Engineer: The target is a ParB/Sulfiredoxin domain-containing protein from Erysipelotrichales: MRIIKVDISQINYQYRDYDQNLYDSVMRIGFSFPIQLIIKDNKYLCLDGHKRLSVLQDILEKNPQYKRGSQVYVLIKNNDNIRSNDCWRGRNSH

The starting antibody Fv is: VH: DVQLQESGPGLVKPSQSLSLTCSVTGYFISSFYNWNWIRQFPGNKLEWMGYIKFMDIELYNPSLKNRVSITRDTSKNQFFLKLNSVTAEDTARYYCTRKGRGFDYWGQGTLVTVSA VL: DIVMTQSQKFMSTSVGDRVSITCKASQNLDNELAWYQQKPGQSPKLLIYSASKRYTGVPDRFTGSGSGTDFTLTINNMKSEDLADYFCQQAYDFPLTFGAGTKLELK

Predicted structure:
């Protein structure tokens, strides 16, 4: 299990709509748990945390001086486990 | 208002490279948006080719593999498509487009024909 | 890759009708589905994102519905300016993929 800090710009994620409660939560306390990603062709692809990354994107666009910055904690998942989970689950958790 | 405009040669010979420019006005490409290339084949099929984004991070459709590269010049507010080793199957209308919640701004598209 | 299927390539309709265009995904998308309109000689225009949310400036006669694998674009009170090709596009996973399109025609 590997948790590292990565700049949001390096993470390939899908921008997703989110509610104000999530925006307020991220603004107040940041991310409560790591973004989950895989490495594919030397790229970081988001598996879980698209909405939280979308919130952070909008925060940074409004205020580039956001005090929590642009770096986030990530958990890098194993490709074999991730592909098996995606086939069985087929959903984004947030 | 945001506007995108494609430019480049409309005719390319097989085995050569296709090179296109997207000129953007009304918004900075240095923003957090994803700046994409999408092509539309004869018969209307749409294919996402890839994007470039903040800090020059790029992602490509695996179907294009090592043939495609997308780069940008933020000082000119332009981003570029290069597609190597083209064949007649690469004949299509090429669009540059911005993605936020969806692909919300598109260029007019430029027709590129690959022919001897 | 996620395959997007629009089983009807052509649909005949009349002005004033209610028209429903369907799109099926090869796997669950939650609500990460967009709809585009394309008129001859024009680029695609975003109509719907997140399955049901209208993009800015889109008339309220356009509604999106569905989740998971089955999605529908509905045009209430069809107008002549709505004659176009309609494409669905999944935003769930890379690579981003489109349906083959549905052309809306007059009877």
């Amino acid at each position: 299990m590997r948790i590292i800090k990565v700049d949001i710009s390096q993470i390939n994620y899908q921008y997703r709509d989110y509610d104000q409660n999530l925006y307020d939560s991220v603004m107040r306390i940041g991310f409560s748990f790591p973004i989950q990603l895989i490495i594919k062709d030397n790229k970081y692809l988001c598996l879980d945390g698209h909405k939280r990354l979308s919130v952070l994107q909008d925060i940074l666009e409004k205020n580039p001086q956001y005090k929590r910055g642009s770096q986030v904690y990530v958990l890098i998942k194993n490709n074999d486990n991730i592909r098996s989970n995606d086939c069985w689950r087929g959903r984004n958790s947030h | 208002d945001v506007q995108l405009q494609e430019s480049g040669p409309g005719l390319v010979k097989p085995s050569q490279s296709l090179s296109l420019t997207c000129s953007v006005t009304g918004y900075f490409i240095s923003s957090f948006y994803n700046w994409n290339w999408i092509r539309q084949f004869p018969g209307n099929k749409l294919e996402w080719m890839g994007y470039i984004k903040f800090m020059d991070i790029e992602l490509y459709n695996p179907s294009l593999k090592n043939r495609v590269s997308i780069t940008r010049d933020t000082s000119k507010n332009q981003f570029f498509l290069k597609l190597n080793s083209v064949t007649a199957e690469d004949t299509a209308r090429y669009y540059c487009t911005r993605k936020g919640r969806g692909f919300d701004y598109w260029g007019q598209g430029t027709l590129v024909t690959v022919s001897a | 890759d996620i395959v997007m299927t629009q089983s009807q390539k052509f649909m005949s309709t009349s002005v004033g009708d209610r028209v429903s265009i369907t799109c099926k995904a090869s796997q669950n998308l939650d609500n990460e589905l967009a709809w585009y309109q394309q008129k001859p000689g024009q680029s695609p225009k975003l109509l719907i994102y997140s399955a049901s949310k209208r993009y800015t400036g889109v008339p309220d006669r356009f509604t999106g519905s569905g989740s998971g694998t089955d999605f529908t674009l509905t045009i209430n009170n069809m107008k002549s300016e709505d004659l176009a090709d309609y494409f669905c596009q999944q935003a769930y996973d890379f690579p981003l993929t489109f349906g083959a399109g549905t052309k809306l025609e007059l009877k």

Where does it sit?

Analyst: It covers the target's stretch from S9 to D17, the strand residues K43 and L45, and a helix bearing Q57, L60 and E61. Antibody residues are marked VH or VL, unmarked ones are the target's, and numbering runs sequentially along each chain. The structures and binding effects, however plausible, are computed rather than measured.

Engineer: VH Y33, in CDR-H1, has no lasting contact with the target. Is VH Y33D better, worse or a tie?

Analyst: A predicted tie, so the start remains the running best. The aspartate lies near the like-charged E61, while VH K99 gains a hydrogen bond to Q14. These effects may offset each other.

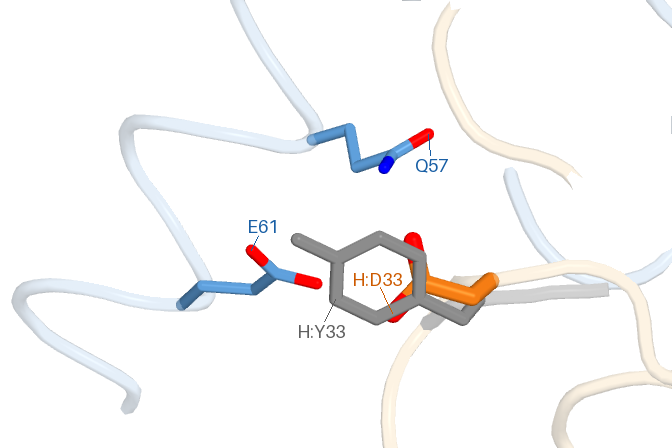
VH Y33D near Q57 and E61, with the old side chain gray, the new one orange and target residues blue. Each close-up shows one of several predicted models, with close polar atoms joined by dashes; some don't hold up in repeat predictions, and the text doesn't count them.

Engineer: VH R101, in CDR-H3, rests against Y15 and forms a salt bridge with D17. Does VH R101E damage binding?

Analyst: It does; predicted binding suffers badly, and the antibody can't be placed reliably. Reversing the charge probably turns attraction to D17 into repulsion.

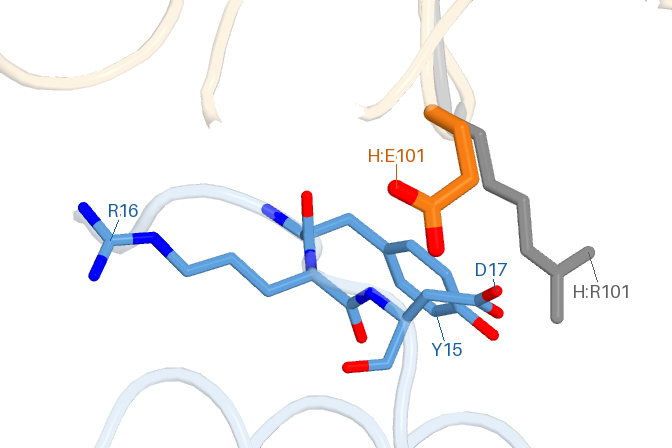
VH R101E laid onto the earlier design's pose, beside Y15, R16 and D17.

Engineer: In CDR-L3, VL F94 lies against N12, Y13 and Q14, and VL L96 grazes Q14. With VL F94Y + VL L96F, would binding suffer?

Analyst: Yes, severely in the prediction, and no dependable binding geometry emerges. The larger side chains may crowd this loop of the target, but neither can be blamed individually.

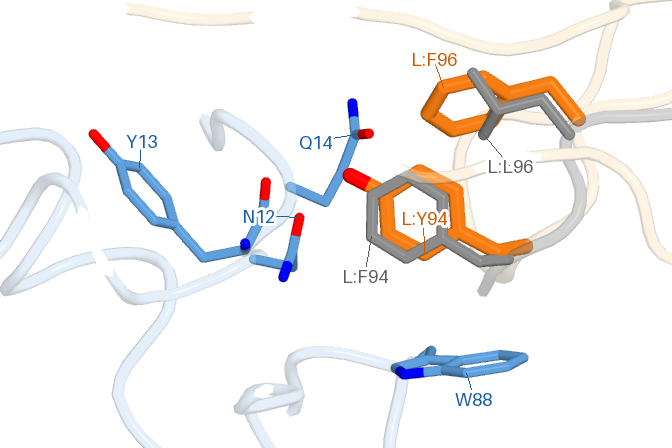
VL F94Y + VL L96F with N12, Y13, Q14 and W88.

Engineer: VH G100, in CDR-H3, only brushes Y15. How would you tag VH G100K?

Analyst: Better, as predicted, and it becomes the running best. The lysine lies along Y15 and forms salt bridges with D58 and E61, probably exploiting an acidic patch that glycine cannot reach. Elsewhere, VH K65 pairs with D41, and VH F32 loses its backbone hydrogen bond to E61.

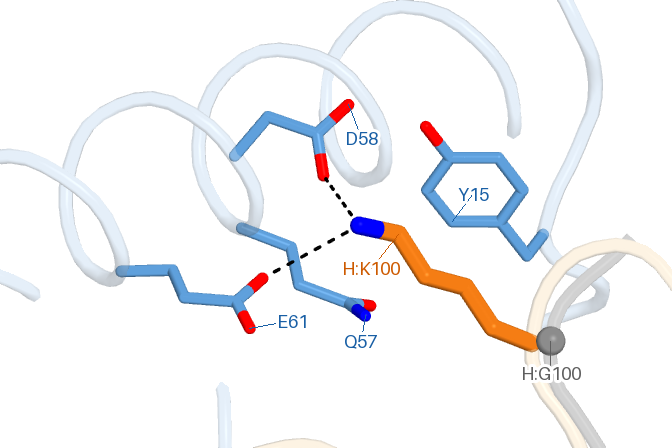
VH G100K with Y15, Q57, D58 and E61.

Engineer: VH F54, in CDR-H2, sits against S9. Assess whether VH F54K harms binding.

Analyst: It doesn't; predicted binding improves greatly, making this the running best. The lysine hardly reaches S9, VH M55 gains contact with D7, and the bridge from VH K65 disappears. Those contacts don't explain so large a gain, though lysine may suit a polar edge near the acidic D7 better than a greasy ring does.

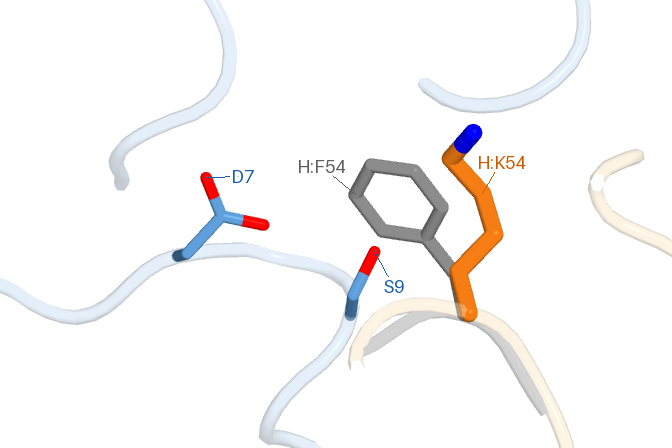
VH F54K beside D7 and S9.

Engineer: VH L59, also in CDR-H2, nestles among N12, K43 and L45. Would binding suffer with VH L59H?

Analyst: Yes, it is expected to fall sharply. Histidine keeps only the contact with N12. Its polar ring is probably a poor partner for L45 and the hydrocarbon stem of K43.

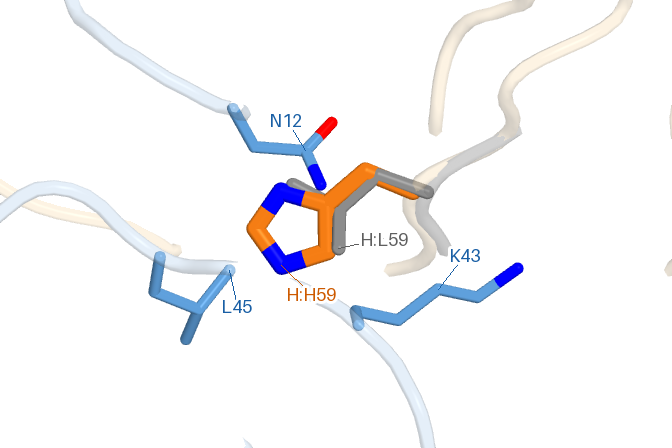
VH L59H with N12, K43 and L45.

Engineer: VH Y51, in CDR-H2, hydrogen-bonds to N12. VH R101 contacts and hydrogen-bonds to Y15 while bridging to D17. Is VH Y51F + VH R101H better, worse or a tie?

Analyst: A computed tie, so neither is kept. Phenylalanine only skims N12, but VH K53 takes up hydrogen bonding there. Histidine touches Y15 and hydrogen-bonds to D17. Around E61, VH F32 and VH Y33 gain contacts as VH K100 loses its bridge. Substitute interactions seem to cover the losses.

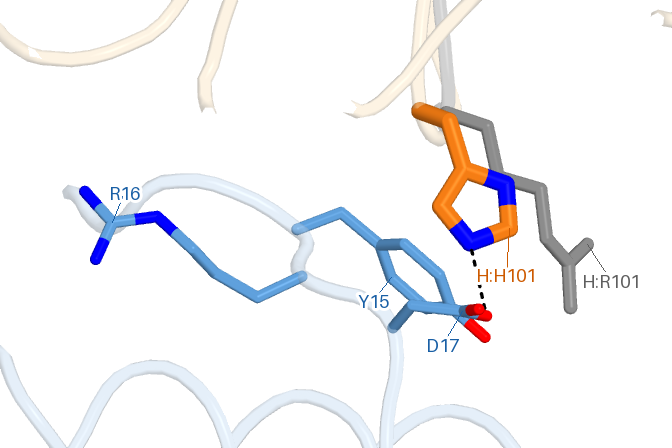
VH R101H with Y15, R16 and D17.

Engineer: VH F32, in CDR-H1, leans on Q57, L60 and E61. VL E32, in CDR-L1, lies against R16 and forms a salt bridge with it. Does VH F32R + VL E32Q damage binding?

Analyst: It doesn't; modelled binding improves, and both join the running best. Arginine keeps the helix contacts and adds a hydrogen bond to S9, plus backbone hydrogen bonds with Q57 and E61. Glutamine still touches R16, without the bridge. VH K100 loses its bridge to E61, and VL Y92 its backbone bond to R16. Arginine's polar reach could explain the gain, but neither mutation is tested alone.

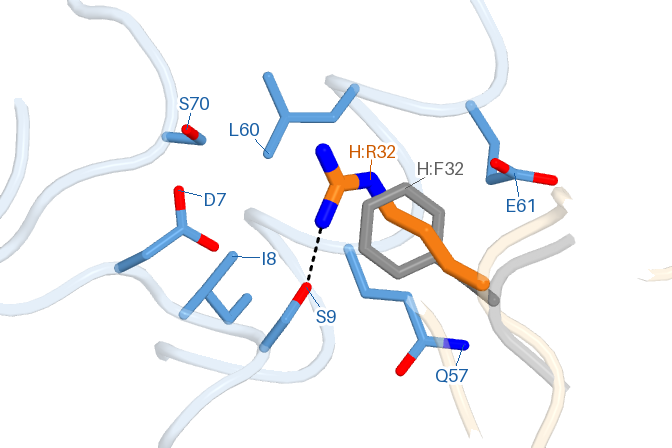
VH F32R with nearby target residues, including S9, Q57, L60 and E61.

Engineer: VL Y92, in CDR-L3, now just grazes Q14, R16 and W88. If VL Y92W were made, would binding suffer?

Analyst: No, it is predicted to hold steady, and tyrosine stays. Tryptophan settles against R16, a common arrangement for an aromatic ring and arginine, but apparently adds little here.

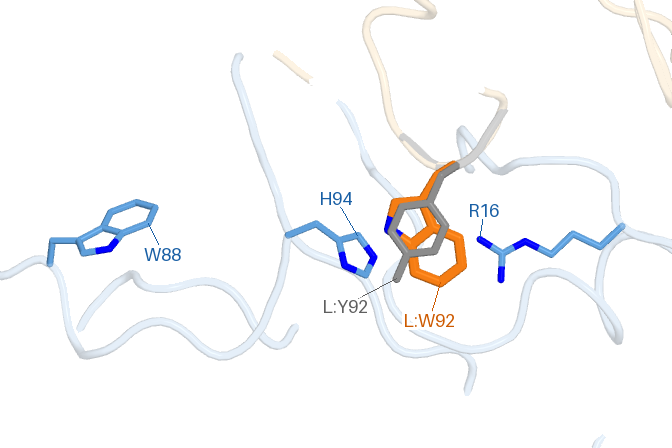
VL Y92W with the target's R16, W88 and H94.

Engineer: VH M55, in CDR-H2, covers D7 and S9. What tag does VH M55G get?

Analyst: Tie, by prediction, and methionine stays. Glycine makes no persistent contact, and VH R32 loses its hydrogen bond to S9. Neither interaction seems essential.

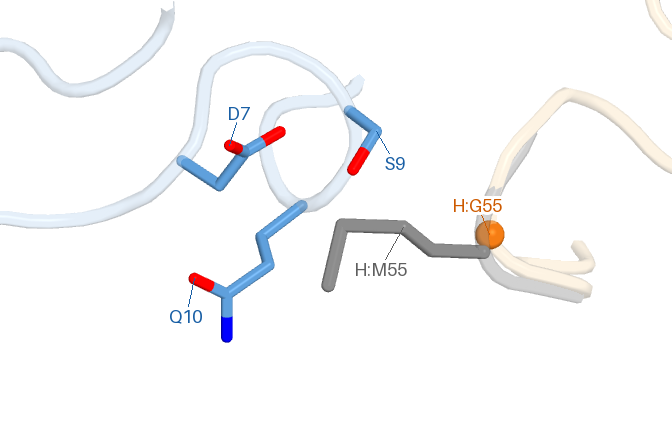
VH M55G beside D7, S9 and Q10.

Engineer: Back to VH Y51 and its hydrogen bond with N12. Does VH Y51T hurt binding?

Analyst: It does; computed binding drops steeply. Threonine falls short of the target. VH K53 and VH K99 gain hydrogen bonds to N12 and Q14, but VH K53 lifts off S9, VH E58 loses its bridge to K43, and VL K53 loosens from D17. Since phenylalanine is tolerated in the earlier pair, the ring's bulk probably matters more than the hydroxyl.

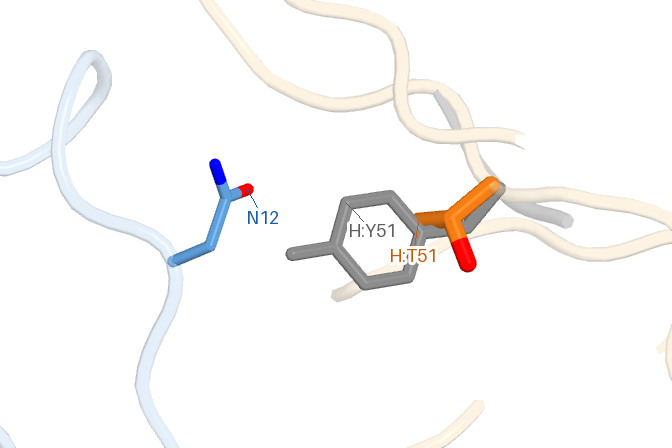
VH Y51T beside N12.

Engineer: VH E58, in CDR-H2, holds K43 through a salt bridge and a backbone hydrogen bond. Would binding suffer with VH E58R?

Analyst: No, it should hold steady according to the prediction, and glutamate stays. The bridge goes but the backbone bond survives, suggesting that side-chain charge matters little here.

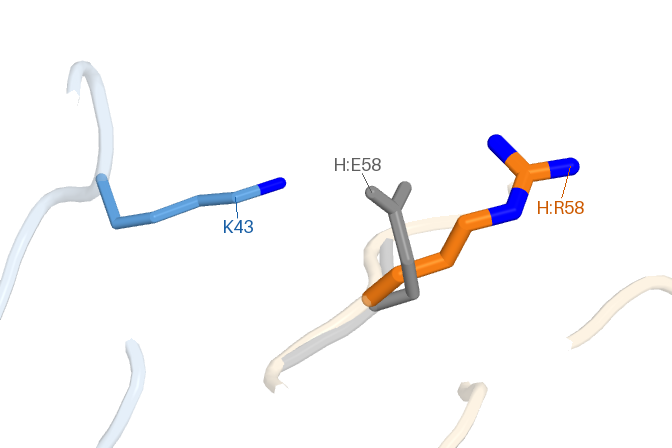
VH E58R beside K43.

Engineer: VL K53, in CDR-L2, lies against D17 in a salt bridge. Is VL K53H better, worse or a tie?

Analyst: A modelled tie, so it isn't adopted. Histidine scarcely meets D17. Perhaps VH R101, which also pairs with D17, makes the lysine dispensable.

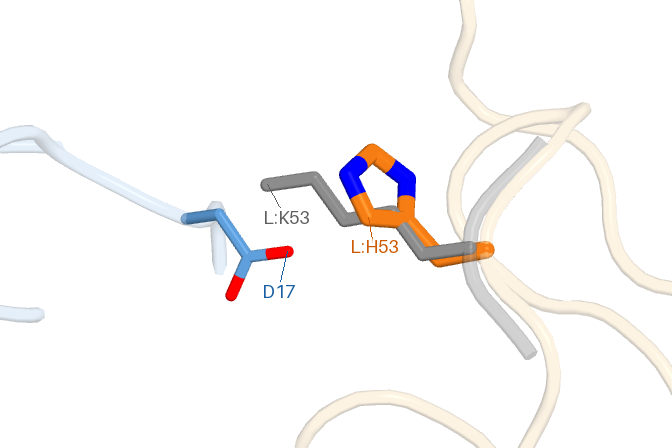
VL K53H beside D17.

Engineer: VH E58 holds K43, and VH L59 touches N12, K43 and L45. Assess whether VH E58T + VH L59F damages binding.

Analyst: It doesn't; predicted binding is stable, and the running best stands. Threonine keeps the backbone bond and hydrogen-bonds to K43 in place of the bridge, while VL S50 gains a bond to D17. Unlike histidine, phenylalanine preserves the leucine's contacts, suggesting that this position needs a nonpolar side chain and can accept a ring.

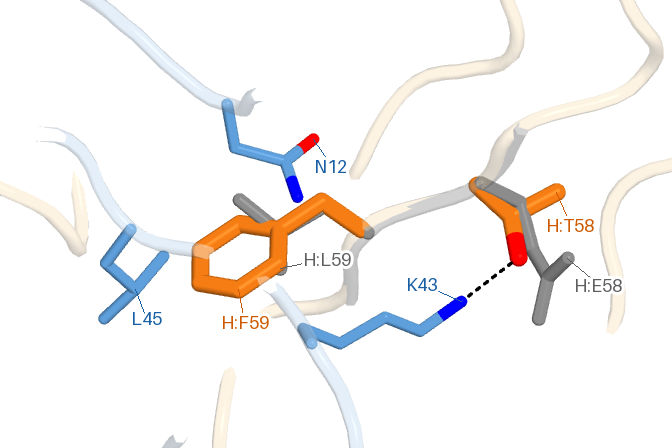
VH E58T + VH L59F with N12, K43 and L45.

Engineer: VL A91, in CDR-L3, is in faint contact with Q14. Would VL A91S weaken binding?

Analyst: No, it is expected to hold level, and alanine stays. Serine touches Q14 just as lightly, and its hydroxyl finds no evident partner on the target.

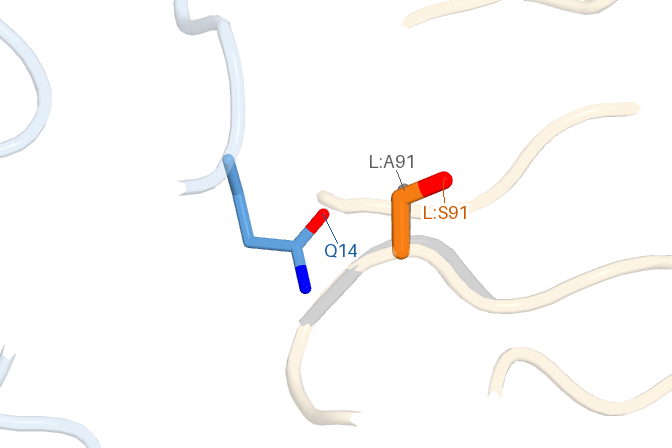
VL A91S beside Q14.

Engineer: VH R32 hydrogen-bonds to S9 and engages Q57, L60 and E61. VH R101 contacts Y15 and bridges to D17. How do you tag VH R32K + VH R101L?

Analyst: Worse, in the prediction. Lysine touches Q57 and E61 but gives up L60 and the hydrogen bonds. Leucine lies against Y15, R16 and D17 with no polar group to offer. VL S50 and VL Y92 gain hydrogen bonds, while VH K53 and VH M55 lose some packing. Lost polar contacts are a plausible cause, but either mutation could be responsible.

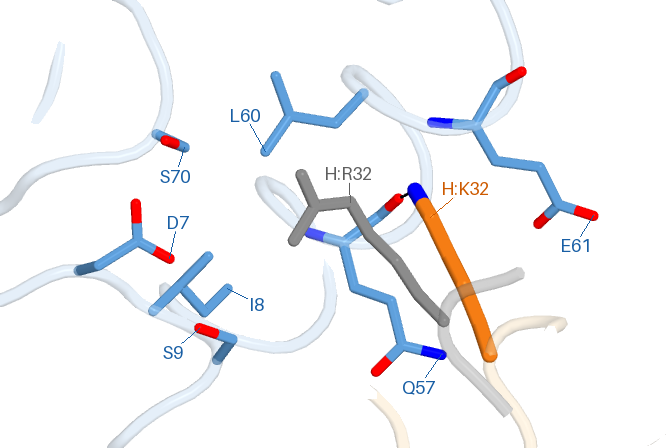
VH R32K with nearby target residues, including S9, Q57, L60 and E61.

Engineer: VH Y27, in CDR-H1, now only skims E61, and VH Y51 hydrogen-bonds to N12. Does VH Y27N + VH Y51A damage binding?

Analyst: It does; predicted binding suffers heavily. Neither new residue stays in touch with the target. VH K53 and VH K99 again gain hydrogen bonds, but VH E58 loses its bridge to K43, VH L59 leaves L45, and VL F94 leaves Y13. The resemblance to VH Y51T points to the missing ring at VH 51, although VH Y27N may contribute.

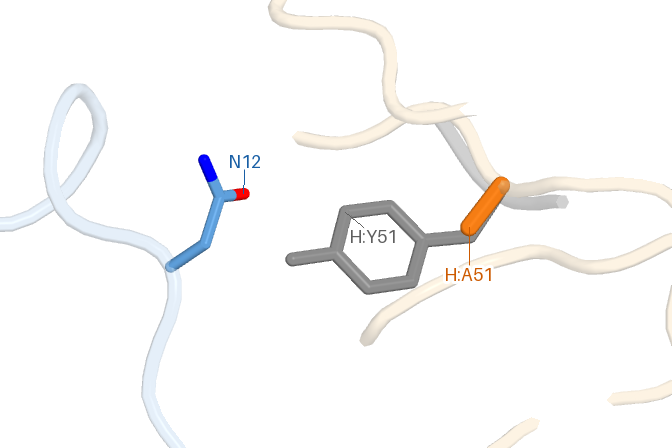
VH Y51A beside N12.

Engineer: Which design is best overall?

Analyst: The one carrying VH F32R + VH F54K + VH G100K + VL E32Q. It is predicted to bind far better than the start, with a confidently modelled interface.

Its sequence is: VH: DVQLQESGPGLVKPSQSLSLTCSVTGYFISSRYNWNWIRQFPGNKLEWMGYIKKMDIELYNPSLKNRVSITRDTSKNQFFLKLNSVTAEDTARYYCTRKKRGFDYWGQGTLVTVSA VL: DIVMTQSQKFMSTSVGDRVSITCKASQNLDNQLAWYQQKPGQSPKLLIYSASKRYTGVPDRFTGSGSGTDFTLTINNMKSEDLADYFCQQAYDFPLTFGAGTKLELK

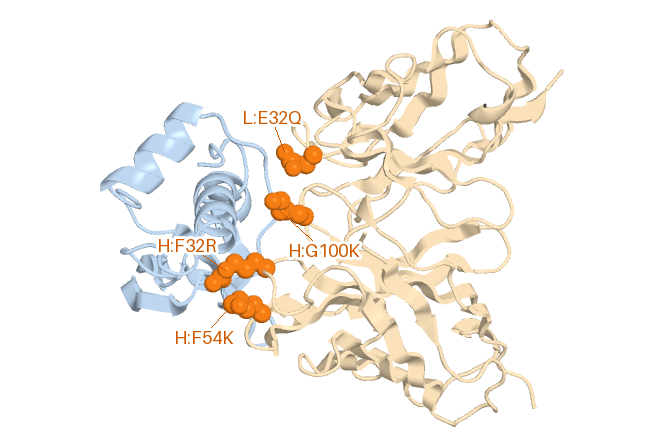
The final complex, with the target pale blue, the antibody pale orange and side chains that differ from the start as orange spheres.

Engineer: What does this target want from a binder?

Analyst: The predictions favor positive or polar side chains facing its acidic and polar patches: lysine at VH 100 for D58, lysine at VH 54 near D7 and S9, and arginine at VH 101 for D17, where histidine passes in a paired change. Arginine at VH 32 against the helix is favored in combination with glutamine at VL 32.

Around N12, they favor an aromatic ring at VH 51, a nonpolar side chain at VH 59 reaching K43 and L45, and the original phenylalanine at VL 94. VH 55, VH 58 and VL 53 look more forgiving, despite their contacts.

They argue against an acid at VH 101, a small residue at VH 51, histidine at VH 59, enlarging VL 94 and VL 96 together, and combining lysine at VH 32 with leucine at VH 101.